Editing a minibinder against a yeast 5-hydroxyisourate hydrolase

The target, 5-hydroxyisourate hydrolase from Hanseniaspora: MTDYTVSCHILNSNKGLPLSDISCELYLITDKNNIKIAQQKTNKDGRVPKESWEFVEDHKITHTNTYMIRFQIKSSYYDLINEDTLYPYIDIPFIIKNSTVHHYHIPLLLNNFGYTTYRGS

The starting binder, 88 residues long: GPLSPEEQEAQAARARLMVAYLDDQGEDGEPLLTDAQRRELMRFLRERREIYMRELNLADNPRRIRSYERDIAQIQALVDALAAELAQ

The two are predicted to dock like this:
Amino acid sequence: MTDYTVSCHILNSNKGLPLSDISCELYLITDKNNIKIAQQKTNKDGRVPKESWEFVEDHKITHTNTYMIRFQIKSSYYDLINEDTLYPYIDIPFIIKNSTVHHYHIPLLLNNFGYTTYRGS
Amino acid sequence: GPLSPEEQEAQAARARLMVAYLDDQGEDGEPLLTDAQRRELMRFLRERREIYMRELNLADNPRRIRSYERDIAQIQALVDALAAELAQ
Repeated sequence: MTDYTVSCHILNSNKGLPLSDISCELYLITDKNNIKIAQQKTNKDGRVPKESWEFVEDHKITHTNTYMIRFQIKSSYYDLINEDTLYPYIDIPFIIKNSTVHHYHIPLLLNNFGYTTYRGS
Repeated sequence: GPLSPEEQEAQAARARLMVAYLDDQGEDGEPLLTDAQRRELMRFLRERREIYMRELNLADNPRRIRSYERDIAQIQALVDALAAELAQ
């Protein structure tokens, strides 16, 4: 099987808690535009598991492409608690290579004045 | 007031445990946490829940009330999951 998969999660670093119900969008990045290929909301653990994505039409995740996850943190979180943020959303691009690595995990650590991503396992 | 160095390190250590736990739960990796570390995370979560319950009782703003209720429910779900894992 040559399927490639993606997962992500969001942690509020100040509270030490995951953020549930955050809208996440998966894009394929091309030379001309960014194409939304899937969407989902984080679950109670603050995750979008690889099998949970709602793909648009017949889109698939394939190797030798650049993808991006858009975390809709303003509309899904800050607006709901009536707090300001500098970020209308946070985009994290990543490359899927033709290799034996078939799963890619993209974390977001959110804090009061910024964010961090790291190489997930 | 600002956290003491000891409090800052304790907070950072617990945040690292939560990150490790979330990474462990999502994918086909080897477990990143020992049972002792799971128990430590549960203690932290239970302490946080107690604090939030007290703050919920004092809150009079509907949005703050809802936010505390959501955080408390999330903490309880995490505690339940950790307890189930430790029982195996």

The site spans target strand residues, including H9, L11, L17, P18 and R47, and loop residues such as K15 and D45. The starting binder, the first incumbent, meets it mainly with helices 1 and 3. Each variant edits the incumbent, the best design so far, and is compared with it. All structures and outcomes here come from computation, with nothing measured at the bench.

What does D71S+Q74E do on binder helix 3? Prediction: it binds worse. D71 forms a salt bridge with target K15, and Q74 hydrogen bonds to the backbone of target P18 and K44. Serine gives up the negative charge, and glutamate lacks glutamine's hydrogen bond donor. Either could matter, but the variant has no reliable pose to inspect.

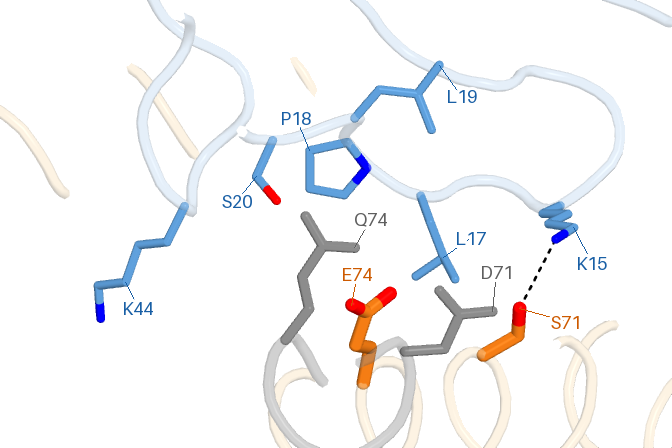
D71S+Q74E near target K15, L17, P18 and K44, with old side chains gray, new ones orange and target residues blue. Each close-up shows one of several predicted models, with close polar atoms joined by dashes; the text counts only contacts that most of the models share.

How does L22I+D23Y+D71Q fare, across helices 1 and 3? Prediction: binding is worse, and the model cannot place the binder with confidence. L22 lies against target H9, P18 and D45, while D23 only grazes the target. Branching at 22, bulk at 23 and the lost charge at 71 are all possible causes.

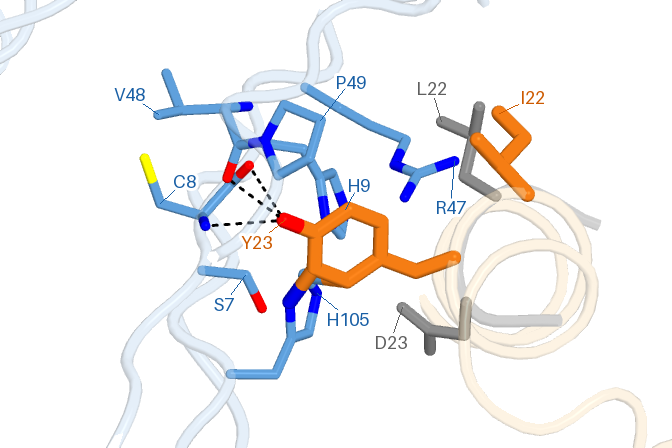
L22I+D23Y beside target H9, R47 and H105.

What about D28Y+Q74L, in a binder loop and helix 3? Prediction: this pair binds worse. D28 has no lasting target contact, whereas leucine at 74 cannot make glutamine's hydrogen bonds. That makes Q74L the more obvious suspect, though no trustworthy pose supports the inference.

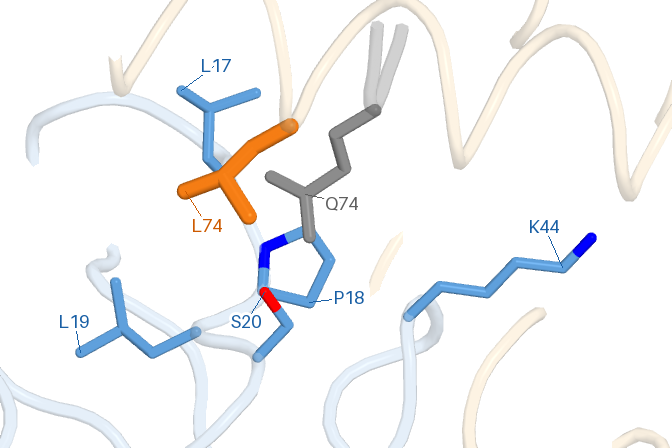
Q74L with target L17, P18 and K44.

What follows from D23P+R63Y, on helices 1 and 3? Prediction: worse binding, again with an uncertain pose. Proline tends to disrupt a helix, which could disturb neighboring L22. Tyrosine meanwhile replaces an arginine resting on target N82, and the two effects cannot be separated.

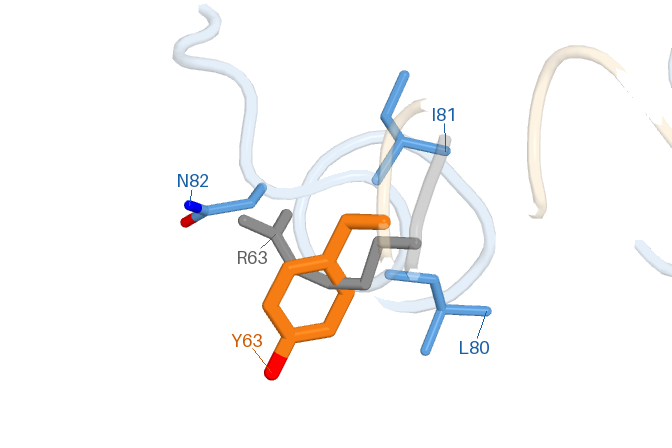
R63Y near target L80, I81 and N82.

And R63N alone, on helix 3? Prediction: binding is about the same, so the incumbent stays. Asparagine keeps the contact with target N82 and adds one with I81. Arginine's length and charge appear dispensable here.

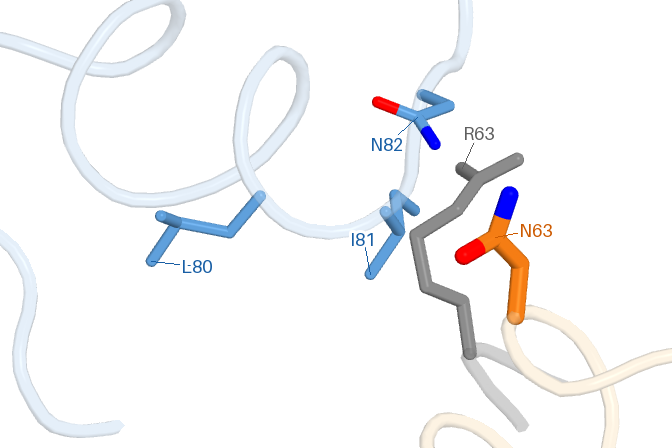
R63N near target L80, I81 and N82.

How does D23E+L78Y do, on helices 1 and 3? Prediction: it binds better and becomes the incumbent. Where D23 scarcely reaches the target, the longer E23 forms a salt bridge with target R47 and a hydrogen bond to H105. Y78 extends leucine's contact with target P18 to L17. Elsewhere, binder R16 gains target Y118, while binder E27 loses its bonds to target R47 and H103. Both edits offer more reach, and either may drive the gain.

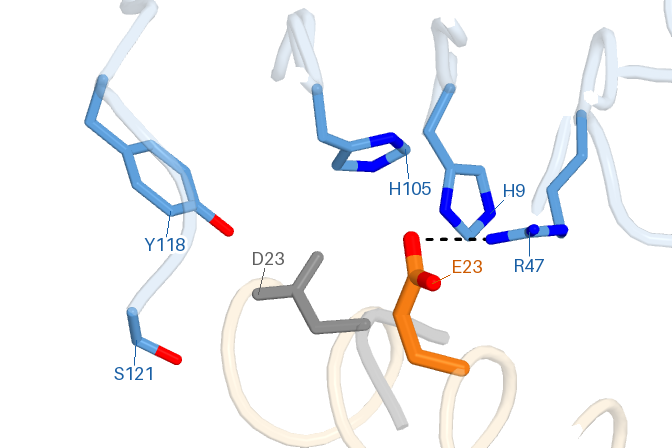
D23E with target H9, R47 and H105.

What happens with V19M+G26H+Q74E, again on helices 1 and 3? Prediction: better binding, and all three edits carry forward. V19 touches target H9 and L11; the long, flexible M19 also reaches I10, P107, L108 and L109. H26 adds a hydrogen bond to target D45 and leans on R47, where glycine made no steady contact. Position 74 touches target L17 before and after, and binder E23 loses its salt bridge. The added packing and hydrogen bond are plausible causes. Q74E also appeared in a losing pair, so its own effect remains unclear.

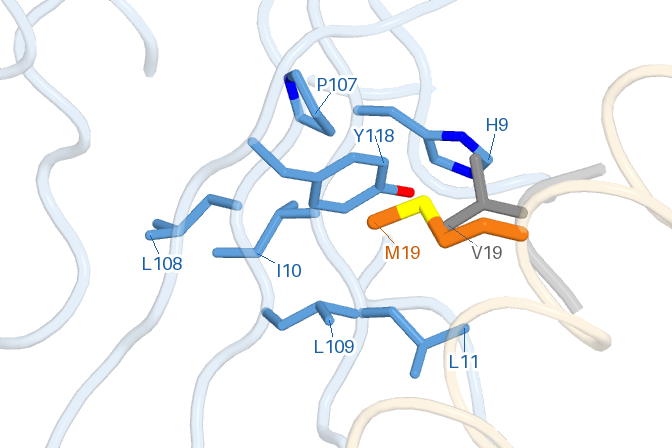
V19M among target H9, L11, P107 and L109.

What does A12M+L22S do to helix 1? Prediction: it binds far worse, with no dependable pose. A12 only brushes target L109, but L22 covers target H9, P18 and D45. A small, polar serine probably leaves that surface poorly filled, although the larger methionine could also interfere.

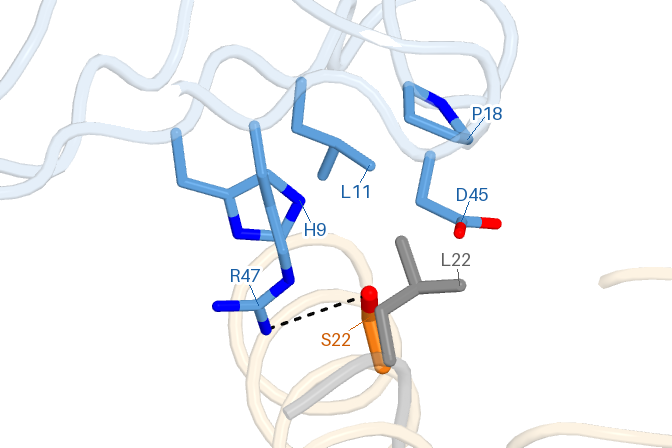
L22S facing target H9, P18 and D45.

What about M42I, on helix 2? Prediction: this variant binds better and takes over as incumbent. Neither side chain contacts the target steadily, and binder M19 and Y52 each lose a contact. The contacts do not explain the gain; an effect within the binder is possible.

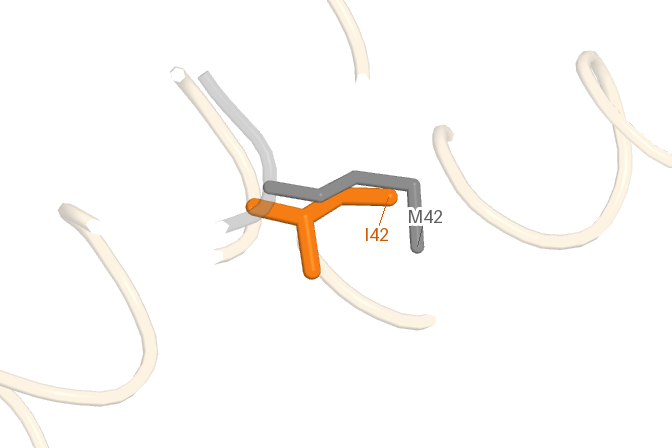
M42I, with no target residue close enough to draw.

How does G1M+P2W+E74I fare, at the binder's N-terminus and on helix 3? Prediction: binding is far worse. W2 settles against target F113, which P2 and the new M1 merely skim. I74 largely loses glutamate's contact with target L17, and binder L45 and D71 lose packing on target G16 and K15. Weaker contact along that stretch may outweigh the terminal gain.

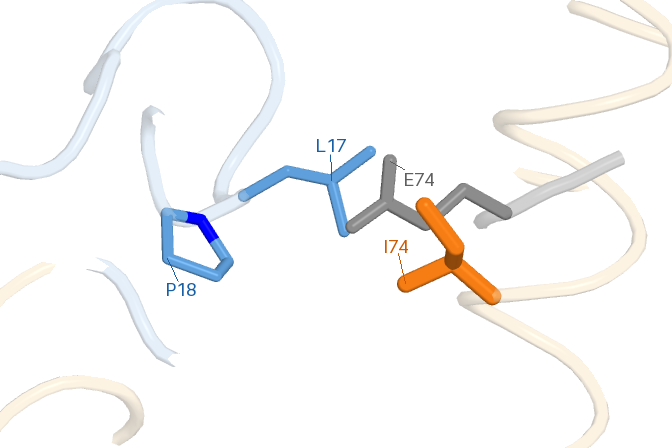
E74I beside target L17 and P18.

What comes of L22I+N57S, on helices 1 and 2? Prediction: it binds worse. I22 keeps leucine's contacts with target P18 and D45 and adds H9, while position 57 stays clear of the target. Contacts alone do not account for this. Both replacements favor helices less than leucine does, so the cost might be structural.

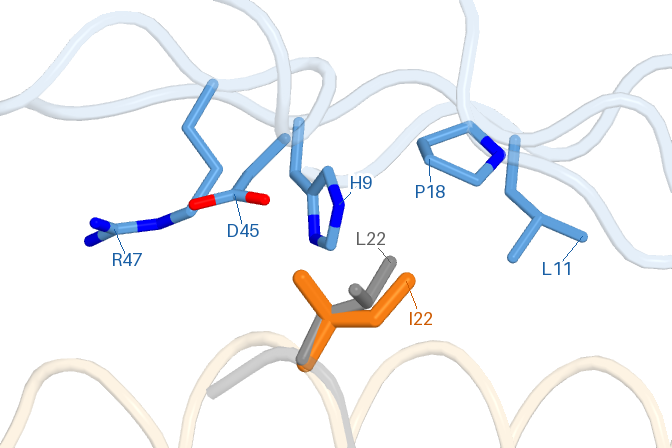
L22I facing target H9, P18 and D45.

And R16E+E23H, both on helix 1? Prediction: far worse binding. R16 lies against target Y118, which E16 hardly reaches. E23 by now hydrogen bonds to target H9, whereas H23 loses that bond and only grazes R47. Binder helix 2 also loses packing on target K15 and G16. Each edit gives up a contact, so neither can be singled out.

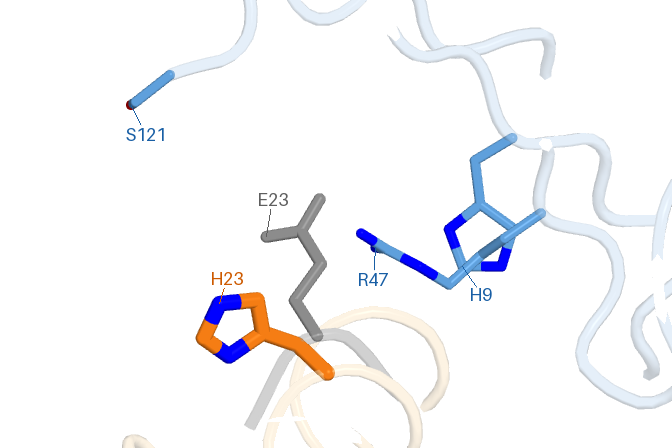
E23H near target H9 and R47.

What does A12G+H26Y+Y52W do, across helices 1 and 2? Prediction: the variant binds worse. Y26 retains target R47 but loses histidine's hydrogen bond to D45. W52 keeps tyrosine's contact with target K15 and adds a hydrogen bond to the N14 backbone. Position 12 remains marginal at target L109. The lost D45 bond, or glycine loosening the helix, may outweigh tryptophan's additions.

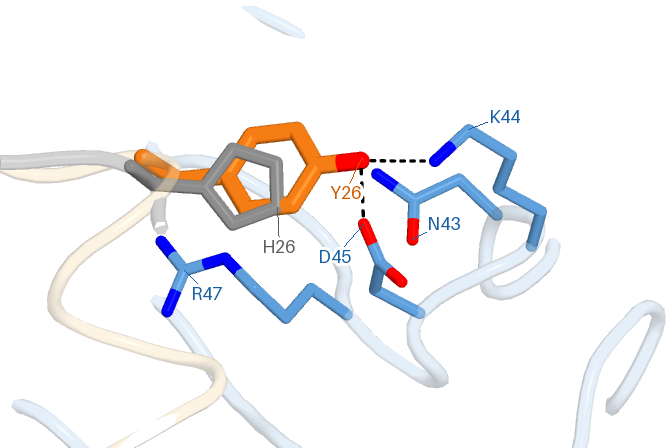
H26Y beside target D45 and R47.

How does Y68F+D71T do on helix 3? Prediction: it binds better, making it the new incumbent. Position 68 has no steady target contact either way. T71 still touches target K15 but gives up aspartate's salt bridge and its contact with L17. The contacts offer no reason for the gain, though they show that this design can do without the salt bridge.

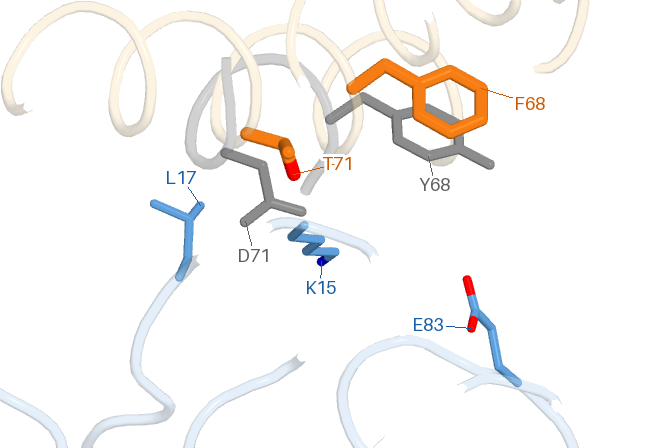
Y68F+D71T with target K15, L17 and E83.

What follows from M18A+N61D, in helix 1 and a loop? Prediction: binding is far worse. M18 rests on target L11, which alanine no longer reaches; position 61 stays out of contact. The binder shifts, with M19 leaving target H9 and P107, and R16 leaving Y118. This suggests M18 helps seat helix 1, though N61D may contribute.

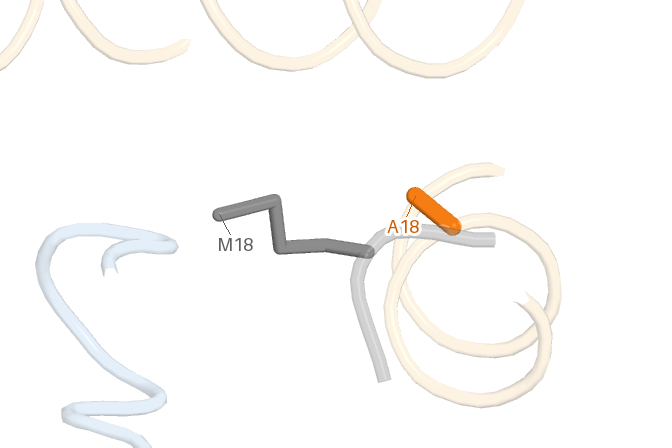
M18A, with the old binder laid onto the new pose and no target residue close enough to draw.

What happens with F68Y+T71D+A77E on helix 3? Prediction: it binds far worse. D71 regains the salt bridge to target K15 and the contact with L17, but binder L22 and H26 lose packing on target D45. Positions 68 and 77 make no steady target contact. Two edits simply undo an earlier gain, so the larger drop hints at an added cost from A77E.

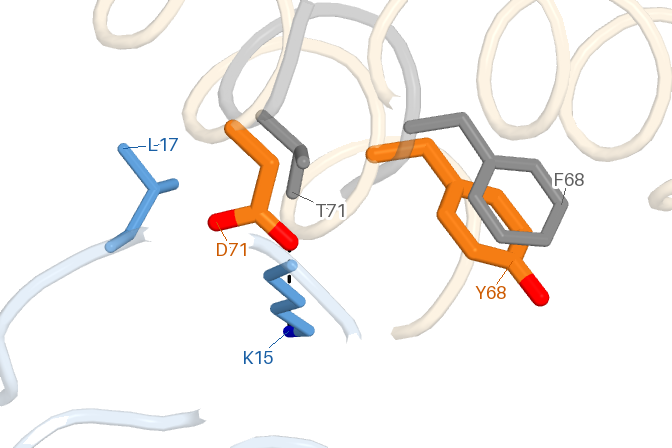
F68Y+T71D near target K15 and L17.

The best design overall carries V19M+D23E+G26H+M42I+Y68F+D71T+Q74E+L78Y. It has a confidently modelled interface and is predicted to bind far better than the start.

Its sequence: GPLSPEEQEAQAARARLMMAYLEDQHEDGEPLLTDAQRRELIRFLRERREIYMRELNLADNPRRIRSFERTIAEIQAYVDALAAELAQ

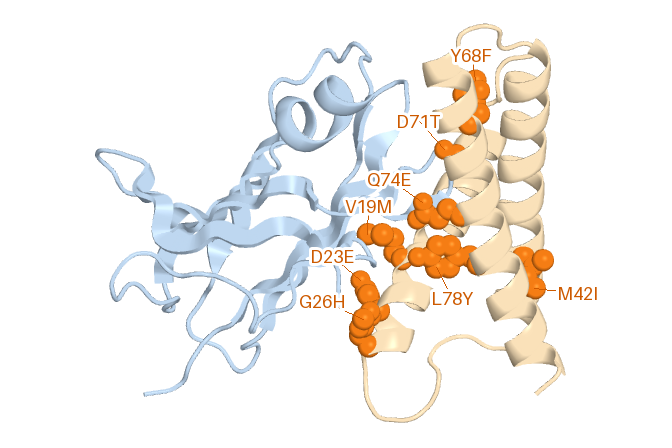
The final complex, with the target pale blue, the binder pale orange and side chains that differ from the start as orange spheres.

For this target, the predictions favor a nonpolar core on binder helix 1: M18 on target L11, a long M19 reaching target H9, L11, P107 and L109, and L22 over target H9, P18 and D45. Around it they favor polar side chains with enough reach: R16 against target Y118, E23 bonding to target H9 and H105, and H26 bonding to target D45.

On helix 3, the favored design covers target L17 with E74, I75 and an aromatic Y78 that also meets target P18. A small, neutral T71 suffices beside target K15. Helix 2 supports this region, with F44, L45, R48 and Y52 along target N14 to G16. Binder I42 and F68 are retained without steady contacts.

The predictions disfavor variants that shrink binder 18, replace L22, reverse the charge at 16, put proline or a ring at 23, or place leucine or isoleucine at 74. These edits all came with others, so each warning is an inference. Extra contacts, even a salt bridge, do not guarantee better predicted binding.